Side-chain swaps in a minibinder against a Leptospira nuclear transport factor 2 family protein

The starting design is an 89-residue minibinder that lays its second helix across strands and loops of the target, a nuclear transport factor 2 family protein from Leptospira. All structures and binding effects are computed predictions and may be mistaken.

Target sequence: MVTDQMNIEGKKKSLEKEFLSIMKNIDERNISEVESKFHNEYADSVYIKGSESVFSSNNSNYIQSLRDGKIGGVRRDVQIHSVDFLDRFGFVLAALESNVMKFQSMYTFYLDQADWKLIKAVVVAEKK

Starting binder: PSPERRRLVRSLREVAERYARALERDGGSGDSEEISEAREMLFFAHLEARGLYRDNEEDLREAERLIRAFDFSDFDPSKLDRLLSFIEQ

Computed backbone of the complex, before any changes:
């Protein structure tokens, strides 16, 4: 929970905690926890390194892929490189790595009534 | 075949090998992390195939049909062979 009185370091810690929580819940396929933290307007763009294409999904497509077992269920190591803010938006630049994939990603969160919700992702995916 | 197609073929062979090893280790369970890894690799291989055929709707539809027919729950080497042959032509 984030209040108007919280300083920037507190906002950073709150966002990092929420980001790590969402990533862990994806890796564990805790679907209702993940779904509760995705903004209704969530959208992403995914580029697979070495390809010529960018792919997009939205809230329902992402959650359905998780339900179908097409994604998730794979433990990933997470490195947060930076956290920045633009008013109600928070941005997390991070690297994620499993046994089979590496990701370099920028995640955008929106502060919705004191709760951080994931609203955008831009992902560079690479097969190991 | 192009370098991009050969890379996709190698990825799909690796997916199949990981899946087969996971099944031997788990006694046929569908829930191991290794199975999830193989499914995720297949998910991204599917995206690569969509990119490869993005300018040809007929080829894109066929690639997607063959990838969907390649189902880990009912692994069939002939389905894999058909998919790989399509990609390599």
């Amino acid at each position: 929970m984030v209040t108007d009185q919280m300083n920037i370091e507190g906002k950073k810690k709150s966002l990092e905690k929420e980001f790590l929580s969402i990533m862990k819940n994806i890796d564990e396929r805790n679907i209702s926890e993940v779904e509760s933290k995705f903004h209704n307007e969530y959208a992403d763009s995914v580029y697979i390194k070495g390809s010529e294409s960018v792919f997009s999904s939205n809230n329902s497509n992402y959650i359905q892929s998780l339900r179908d077992g097409k994604i998730g269920g794979v433990r990933r190591d997470v490195q947060i490189h930076s956290v920045d803010f633009l008013d109600r938006f928070g941005f997390v630049l991070a690297a994620l790595e499993s046994n089979v994939m590496k990701f370099q990603s920028m995640y955008t969160f929106y502060l919705d009534q004191a709760d951080w919700k994931l609203i955008k992702a831009v992902v560079v995916a690479e097969k190991k | 075949p192009s370098p991009e197609r050969r890379r996709l073929v190698r990825s799909l062979r690796e997916v199949a090998e990981r899946y087969a090893r996971a099944l031997e280790r788990d006694g046929g369970s569908g829930d191991s992390e290794e199975i999830s890894e193989a499914r995720e690799m297949l998910f991204f291989a599917h995206l690569e195939a969509r990119g490869l055929y993005r300018d040809n709707e007929e080829d894109l539809r066929e690639a997607e049909r063959l990838i969907r027919a390649f189902d880990f729950s009912d692994f069939d080497p002939s389905k894999l062979d058909r998919l790989l042959s399509f990609i390599e032509q």

Binder residues Phe43, Phe44 and Leu47 form a hydrophobic patch, with polar contacts from Glu33, Ser36 and Glu37 earlier in the helix. From the first helix, Ser11 hydrogen-bonds to target Lys127. Each round swaps binder residues in the baseline, the best design so far.

Round 1. Arg54Lys alters a loop residue resting against target Glu52. The swap is predicted to leave the complex essentially unchanged, and the baseline stays. Lysine only grazes target Glu52 and Ser53, but keeps the positive charge, which may be enough here.

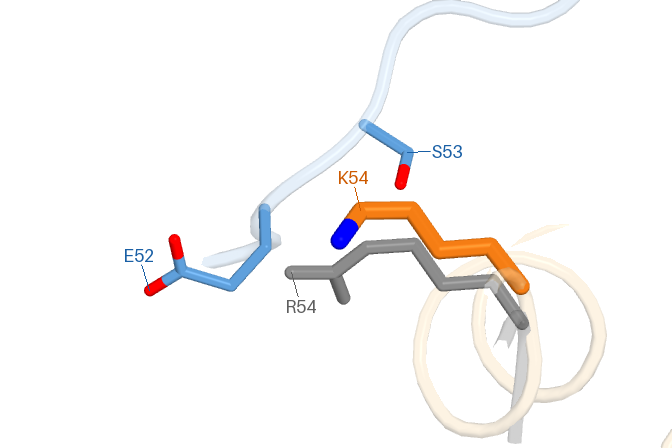
Arg54Lys beside target Glu52 and Ser53, with the old side chain gray, the new one orange and target residues blue. Here and below, any dashes link polar atoms that lie close in one sampled model; the description keeps to bonds found in a majority of the models.

Round 2. Arg7Ile, Phe44Leu and Leu47Phe come together. Arg7 brushes target Gly50, Phe44 lies against Ile48, Met101, Phe103 and Ala125, and Leu47 against Ile48 and Phe55. The modelled variant is seemingly a far weaker binder and is dropped. It cannot be placed reliably; reshaping the hydrophobic patch may spoil its fit.

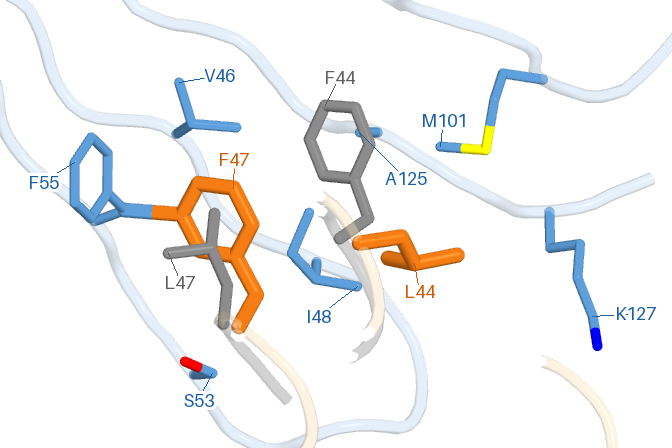
Phe44Leu and Leu47Phe near target Ile48, Phe55, Met101 and Ala125.

Round 3. Glu33His, Phe43Pro and Leu47Val change Leu47 again, along with a salt-bridge partner of target Arg75 and a ring lying on target Lys70 and Ile71. With these installed, the binder is predicted to be far inferior and is discarded. Its position is uncertain. Proline probably disrupts the helix, though the swaps cannot be separated.

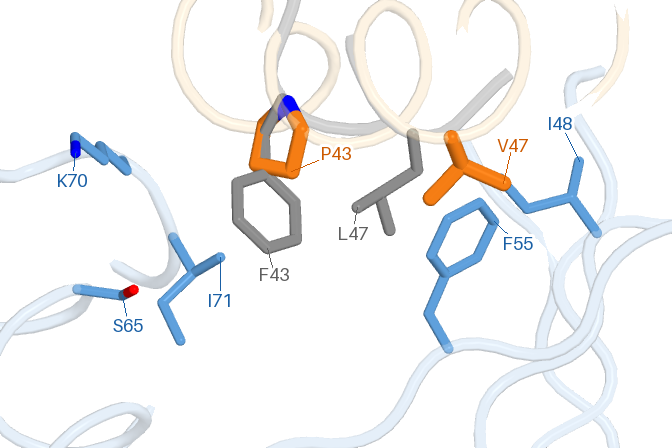
Leu47Val and Phe43Pro, overlaid on the earlier pose, with target Ile48, Phe55, Lys70 and Ile71.

Round 4. Met41Leu replaces a helix 2 residue touching target Val100. The predicted stability of the complex is about the same, so the baseline stands. Leucine meets target Val100 and Lys127, apparently a fair hydrophobic substitute.

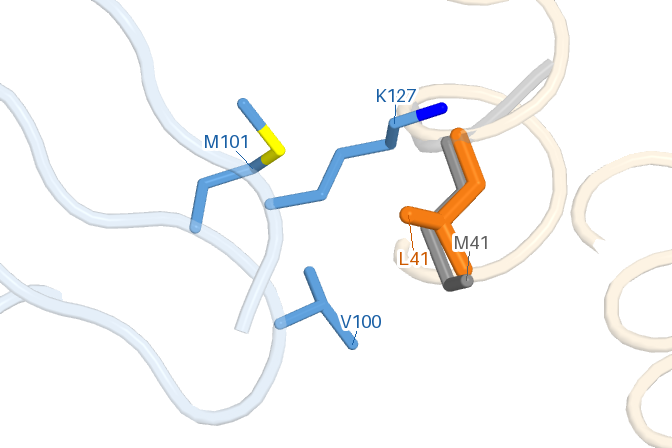
Met41Leu with target Val100, Met101 and Lys127.

Round 5. Ser36Asn, Leu47Trp and Arg50Tyr affect a hydrogen bond to target Arg29 and the two side chains against target Phe55. In the model this variant appears much weaker, and it is set aside. No dependable arrangement emerges; the added rings may crowd Phe55.

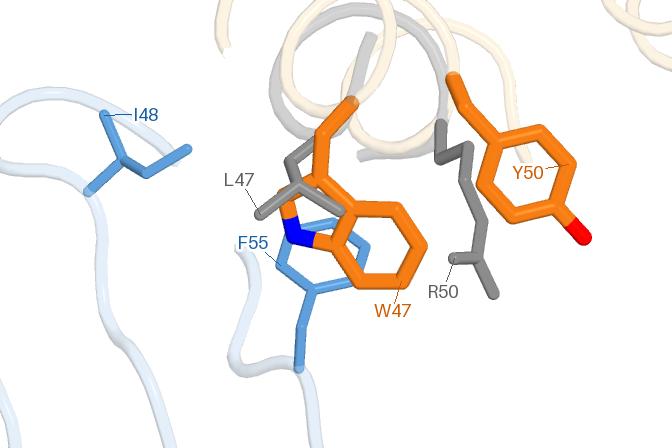
Leu47Trp and Arg50Tyr, overlaid on the earlier pose, with target Ile48 and Phe55.

Round 6. Phe44Met replaces the ring seated among target Ile48, Met101, Phe103 and Ala125. With methionine installed, the binder is predicted to be inferior, and Phe44 stays. The same neighbours are reached, so the flat, rigid ring probably fills this site better than a flexible chain.

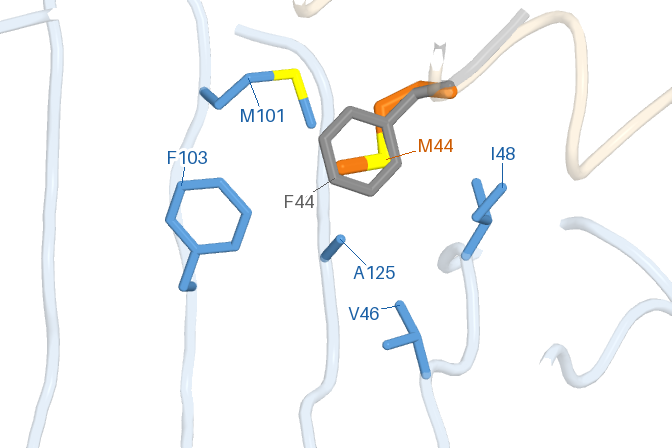
Phe44Met among target Ile48, Met101, Phe103 and Ala125.

Round 7. Glu37Tyr changes a residue that touches target Val74 and Val100 and hydrogen-bonds to Asn99. The predicted outcome is a strongly destabilized complex, and Glu37 is retained. The variant has no trustworthy placement, perhaps because tyrosine cannot reproduce glutamate's fit along this loop.

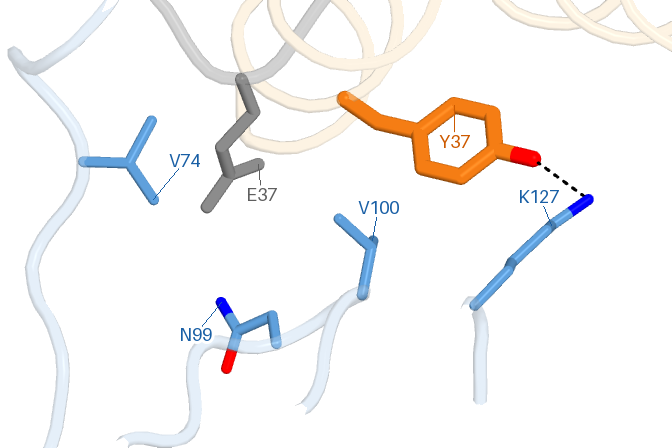
Glu37Tyr near target Val74, Asn99 and Val100.

Round 8. Glu33Ser and Glu40Asp shorten two side chains. Glu33 touches target Val74 and bonds to both the side chain and backbone of Arg75, while Glu40 skims the surface around target Lys70, Gly72 and Met101. The modelled variant seems a weaker binder and is not kept. Asp40 meets target Val74, but Ser33 makes no lasting contact and Ser36 loses target Arg29. These lost polar links are a plausible cause.

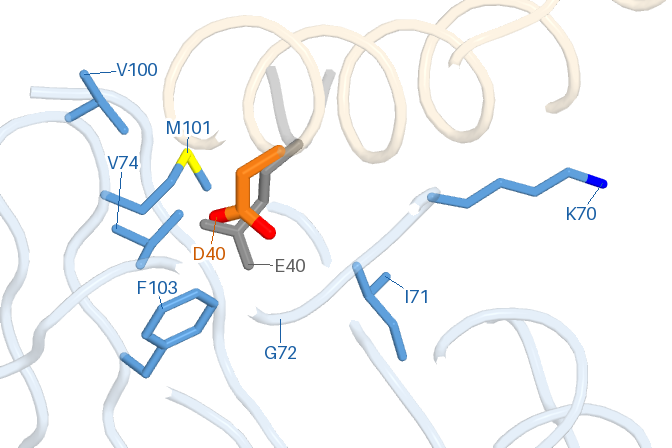
Glu40Asp with target Lys70, Gly72, Val74 and Met101.

Round 9. Ser36Met and Glu40Ala replace the serine touching target Arg29 and Gly73 and the loosely engaged glutamate. With both installed, the binder is expected to be far inferior, and the baseline holds. Its docking is unresolved. Methionine cannot supply serine's hydrogen bond and may be too large beside Gly73.

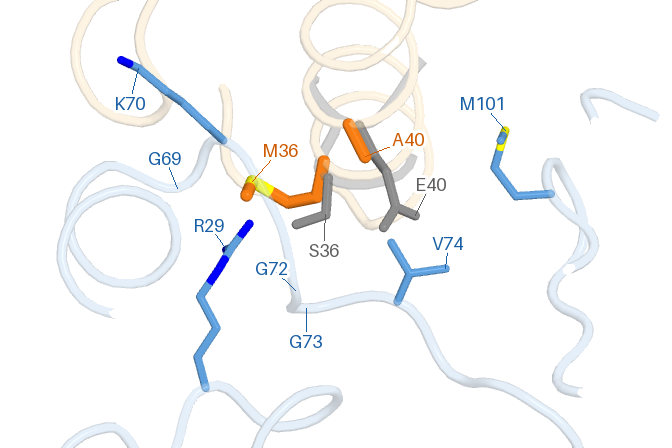
Ser36Met and Glu40Ala, overlaid on the earlier pose, with target Arg29, Gly72 and Gly73.

Round 10. Phe43Leu changes the ring on target Lys70 and Ile71. The swap is predicted to destabilize the complex and is dropped. Leucine hardly reaches either residue, suggesting that this loop needs a larger hydrophobic surface.

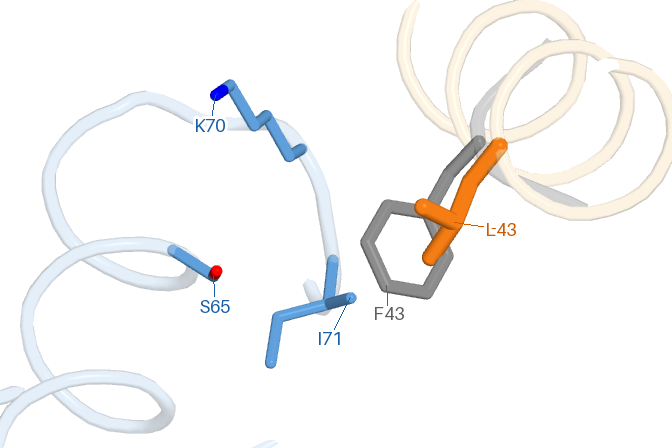
Phe43Leu beside target Lys70 and Ile71.

Round 11. Ala45Leu enlarges a helix 2 residue with no persistent target contact. The modelled variant is seemingly a stronger binder and becomes the baseline. Leu45 has no persistent contact in this model either, so the contacts do not explain the gain.

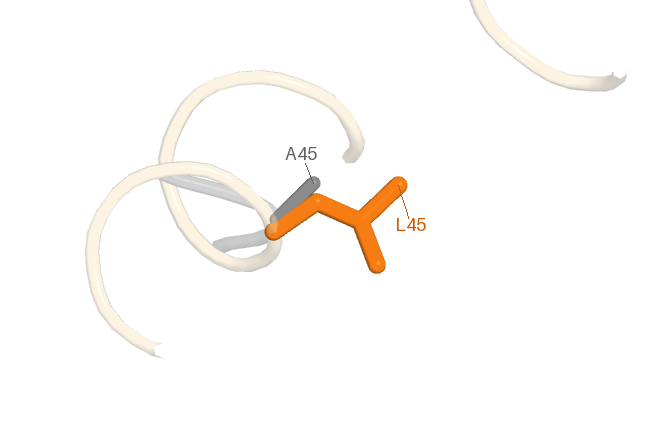
Ala45Leu, with no target residue close enough to be drawn.

Round 12. Ser11Glu and Met41Leu are combined. In the current baseline, Ser11 only grazes target Lys127, and Met41 touches Val100 and Lys127. With both installed, the binder is predicted to be superior, and both are carried forward. Leu41 keeps those contacts, while Glu11 forms a salt bridge with Lys127, although binder Arg7 now brings a like charge nearby. Since Met41Leu alone made little difference earlier, the salt bridge is the likelier cause.

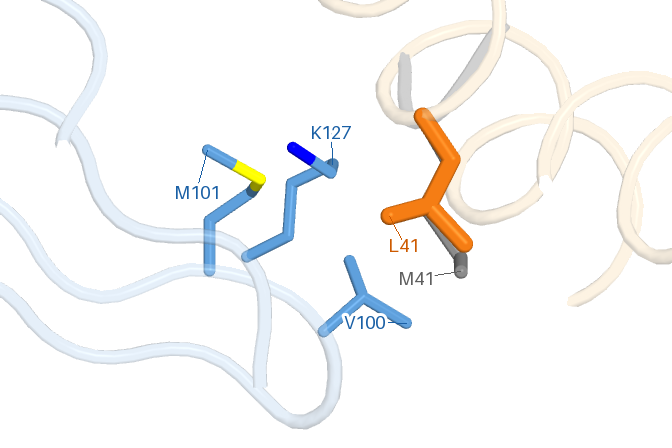
Met41Leu, made alongside Ser11Glu, with target Val100, Met101 and Lys127.

Round 13. Glu4Gln and Glu48Ala remove two negative charges. Glu4 sits near the like-charged target Glu52; Glu48 touches target Ile48 and Ser51 and pairs with Lys127. The predicted outcome is severe destabilization, and neither swap is kept. Gln4 and Ala48 make only glancing contacts, and binder Glu11 and Leu45 also lose Lys127, which the baseline lets them reach. Glu48 may help hold that lysine in place.

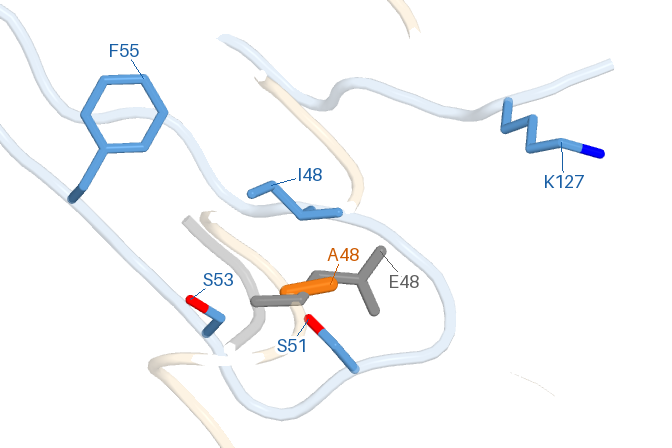
Glu48Ala with target Ile48, Ser51 and Lys127.

Round 14. Glu11Ile, Glu37Asp and Leu41Gln alter the residues meeting target Lys127, Asn99 and the valines Val74 and Val100. The modelled variant appears far weaker and is discarded. Asp37 keeps Asn99 but loses Val74, and neither Ile11 nor Gln41 holds Lys127. Binder Glu33 and Ser36 also lose hydrogen bonds to target Arg75 and Arg29. New bonds to target Ser98 and Asn99 apparently do not compensate.

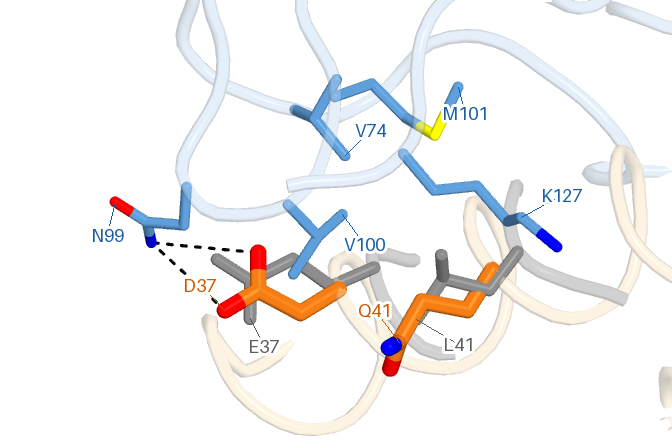
Glu37Asp and Leu41Gln with target Val74, Asn99, Val100 and Lys127.

Round 15. Glu40Trp, Glu48Phe and Phe72Tyr change residues that now contact target Met101, the Ile48, Ser51 and Lys127 patch, and Lys70, respectively. With these installed, the binder is predicted to be much inferior, and the baseline remains. The model finds no convincing placement. Tryptophan's bulk and the loss of Glu48's charge are both possible causes.

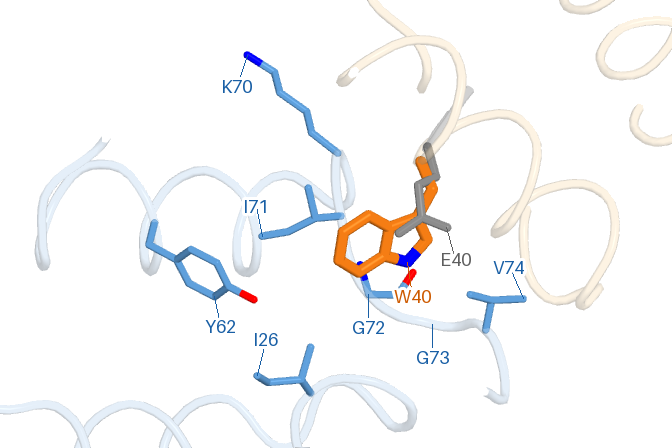
Glu40Trp near target Lys70, Ile71, Gly72 and Val74.

Round 16. Arg5Ala and Asp26Asn change helix 1 residues with no lasting target contact, and Glu40Asn replaces the glutamate against target Met101. The swaps are predicted to stabilize the complex, and all are adopted. Ala5 and Asn26 remain unengaged, while Asn40 hydrogen-bonds to the backbone of target Lys70 and Gly72. Its amide can donate hydrogen bonds, unlike a carboxylate, which may explain the gain, though this swap is not tested alone.

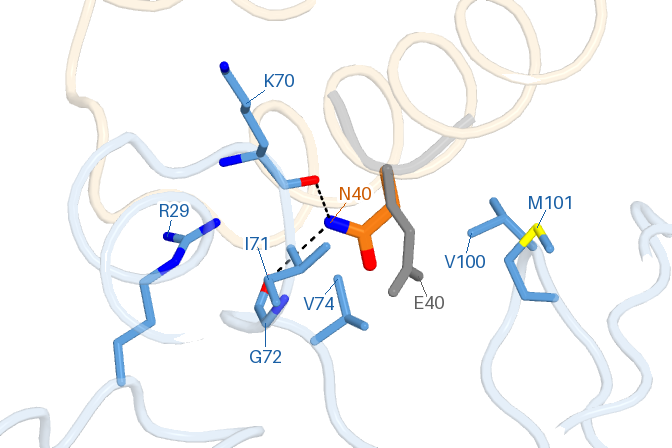
Glu40Asn with target Lys70, Gly72 and Met101.

The best design overall carries Arg5Ala, Ser11Glu, Asp26Asn, Glu40Asn, Met41Leu and Ala45Leu. It is predicted to bind far better than the starting design, through a confidently modelled interface.

Final binder: PSPEARRLVRELREVAERYARALERNGGSGDSEEISEARNLLFFLHLEARGLYRDNEEDLREAERLIRAFDFSDFDPSKLDRLLSFIEQ

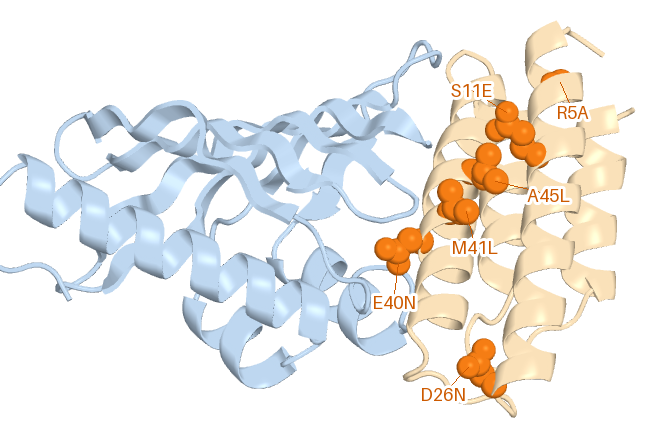
The final complex, with the target pale blue, the binder pale orange and the changed side chains as orange spheres.

Against this target, the predictions favor a hydrophobic core on the binder's second helix: Phe43 on target Lys70 and Ile71, Phe44 among Ile48, Met101, Phe103 and Ala125, and Leu47 against Ile48 and Phe55. They favor surrounding target Lys127 with acidic Glu11 and Glu48 and hydrophobic residues at 41 and 45. The target's loops appear to suit polar partners, with Glu33 at Arg75, Ser36 at Arg29, Glu37 at Asn99, and Asn40 at the backbone of Lys70 and Gly72. Binder position 54 accepts either arginine or lysine.

The predictions argue against removing the rings at binder positions 43 and 44 or placing tyrosine at 37. Resizing Leu47, adding bulk at 36 or 40, putting proline in the helix and removing the charges at 11, 33 or 48 also look best avoided, although each is seen only alongside other swaps.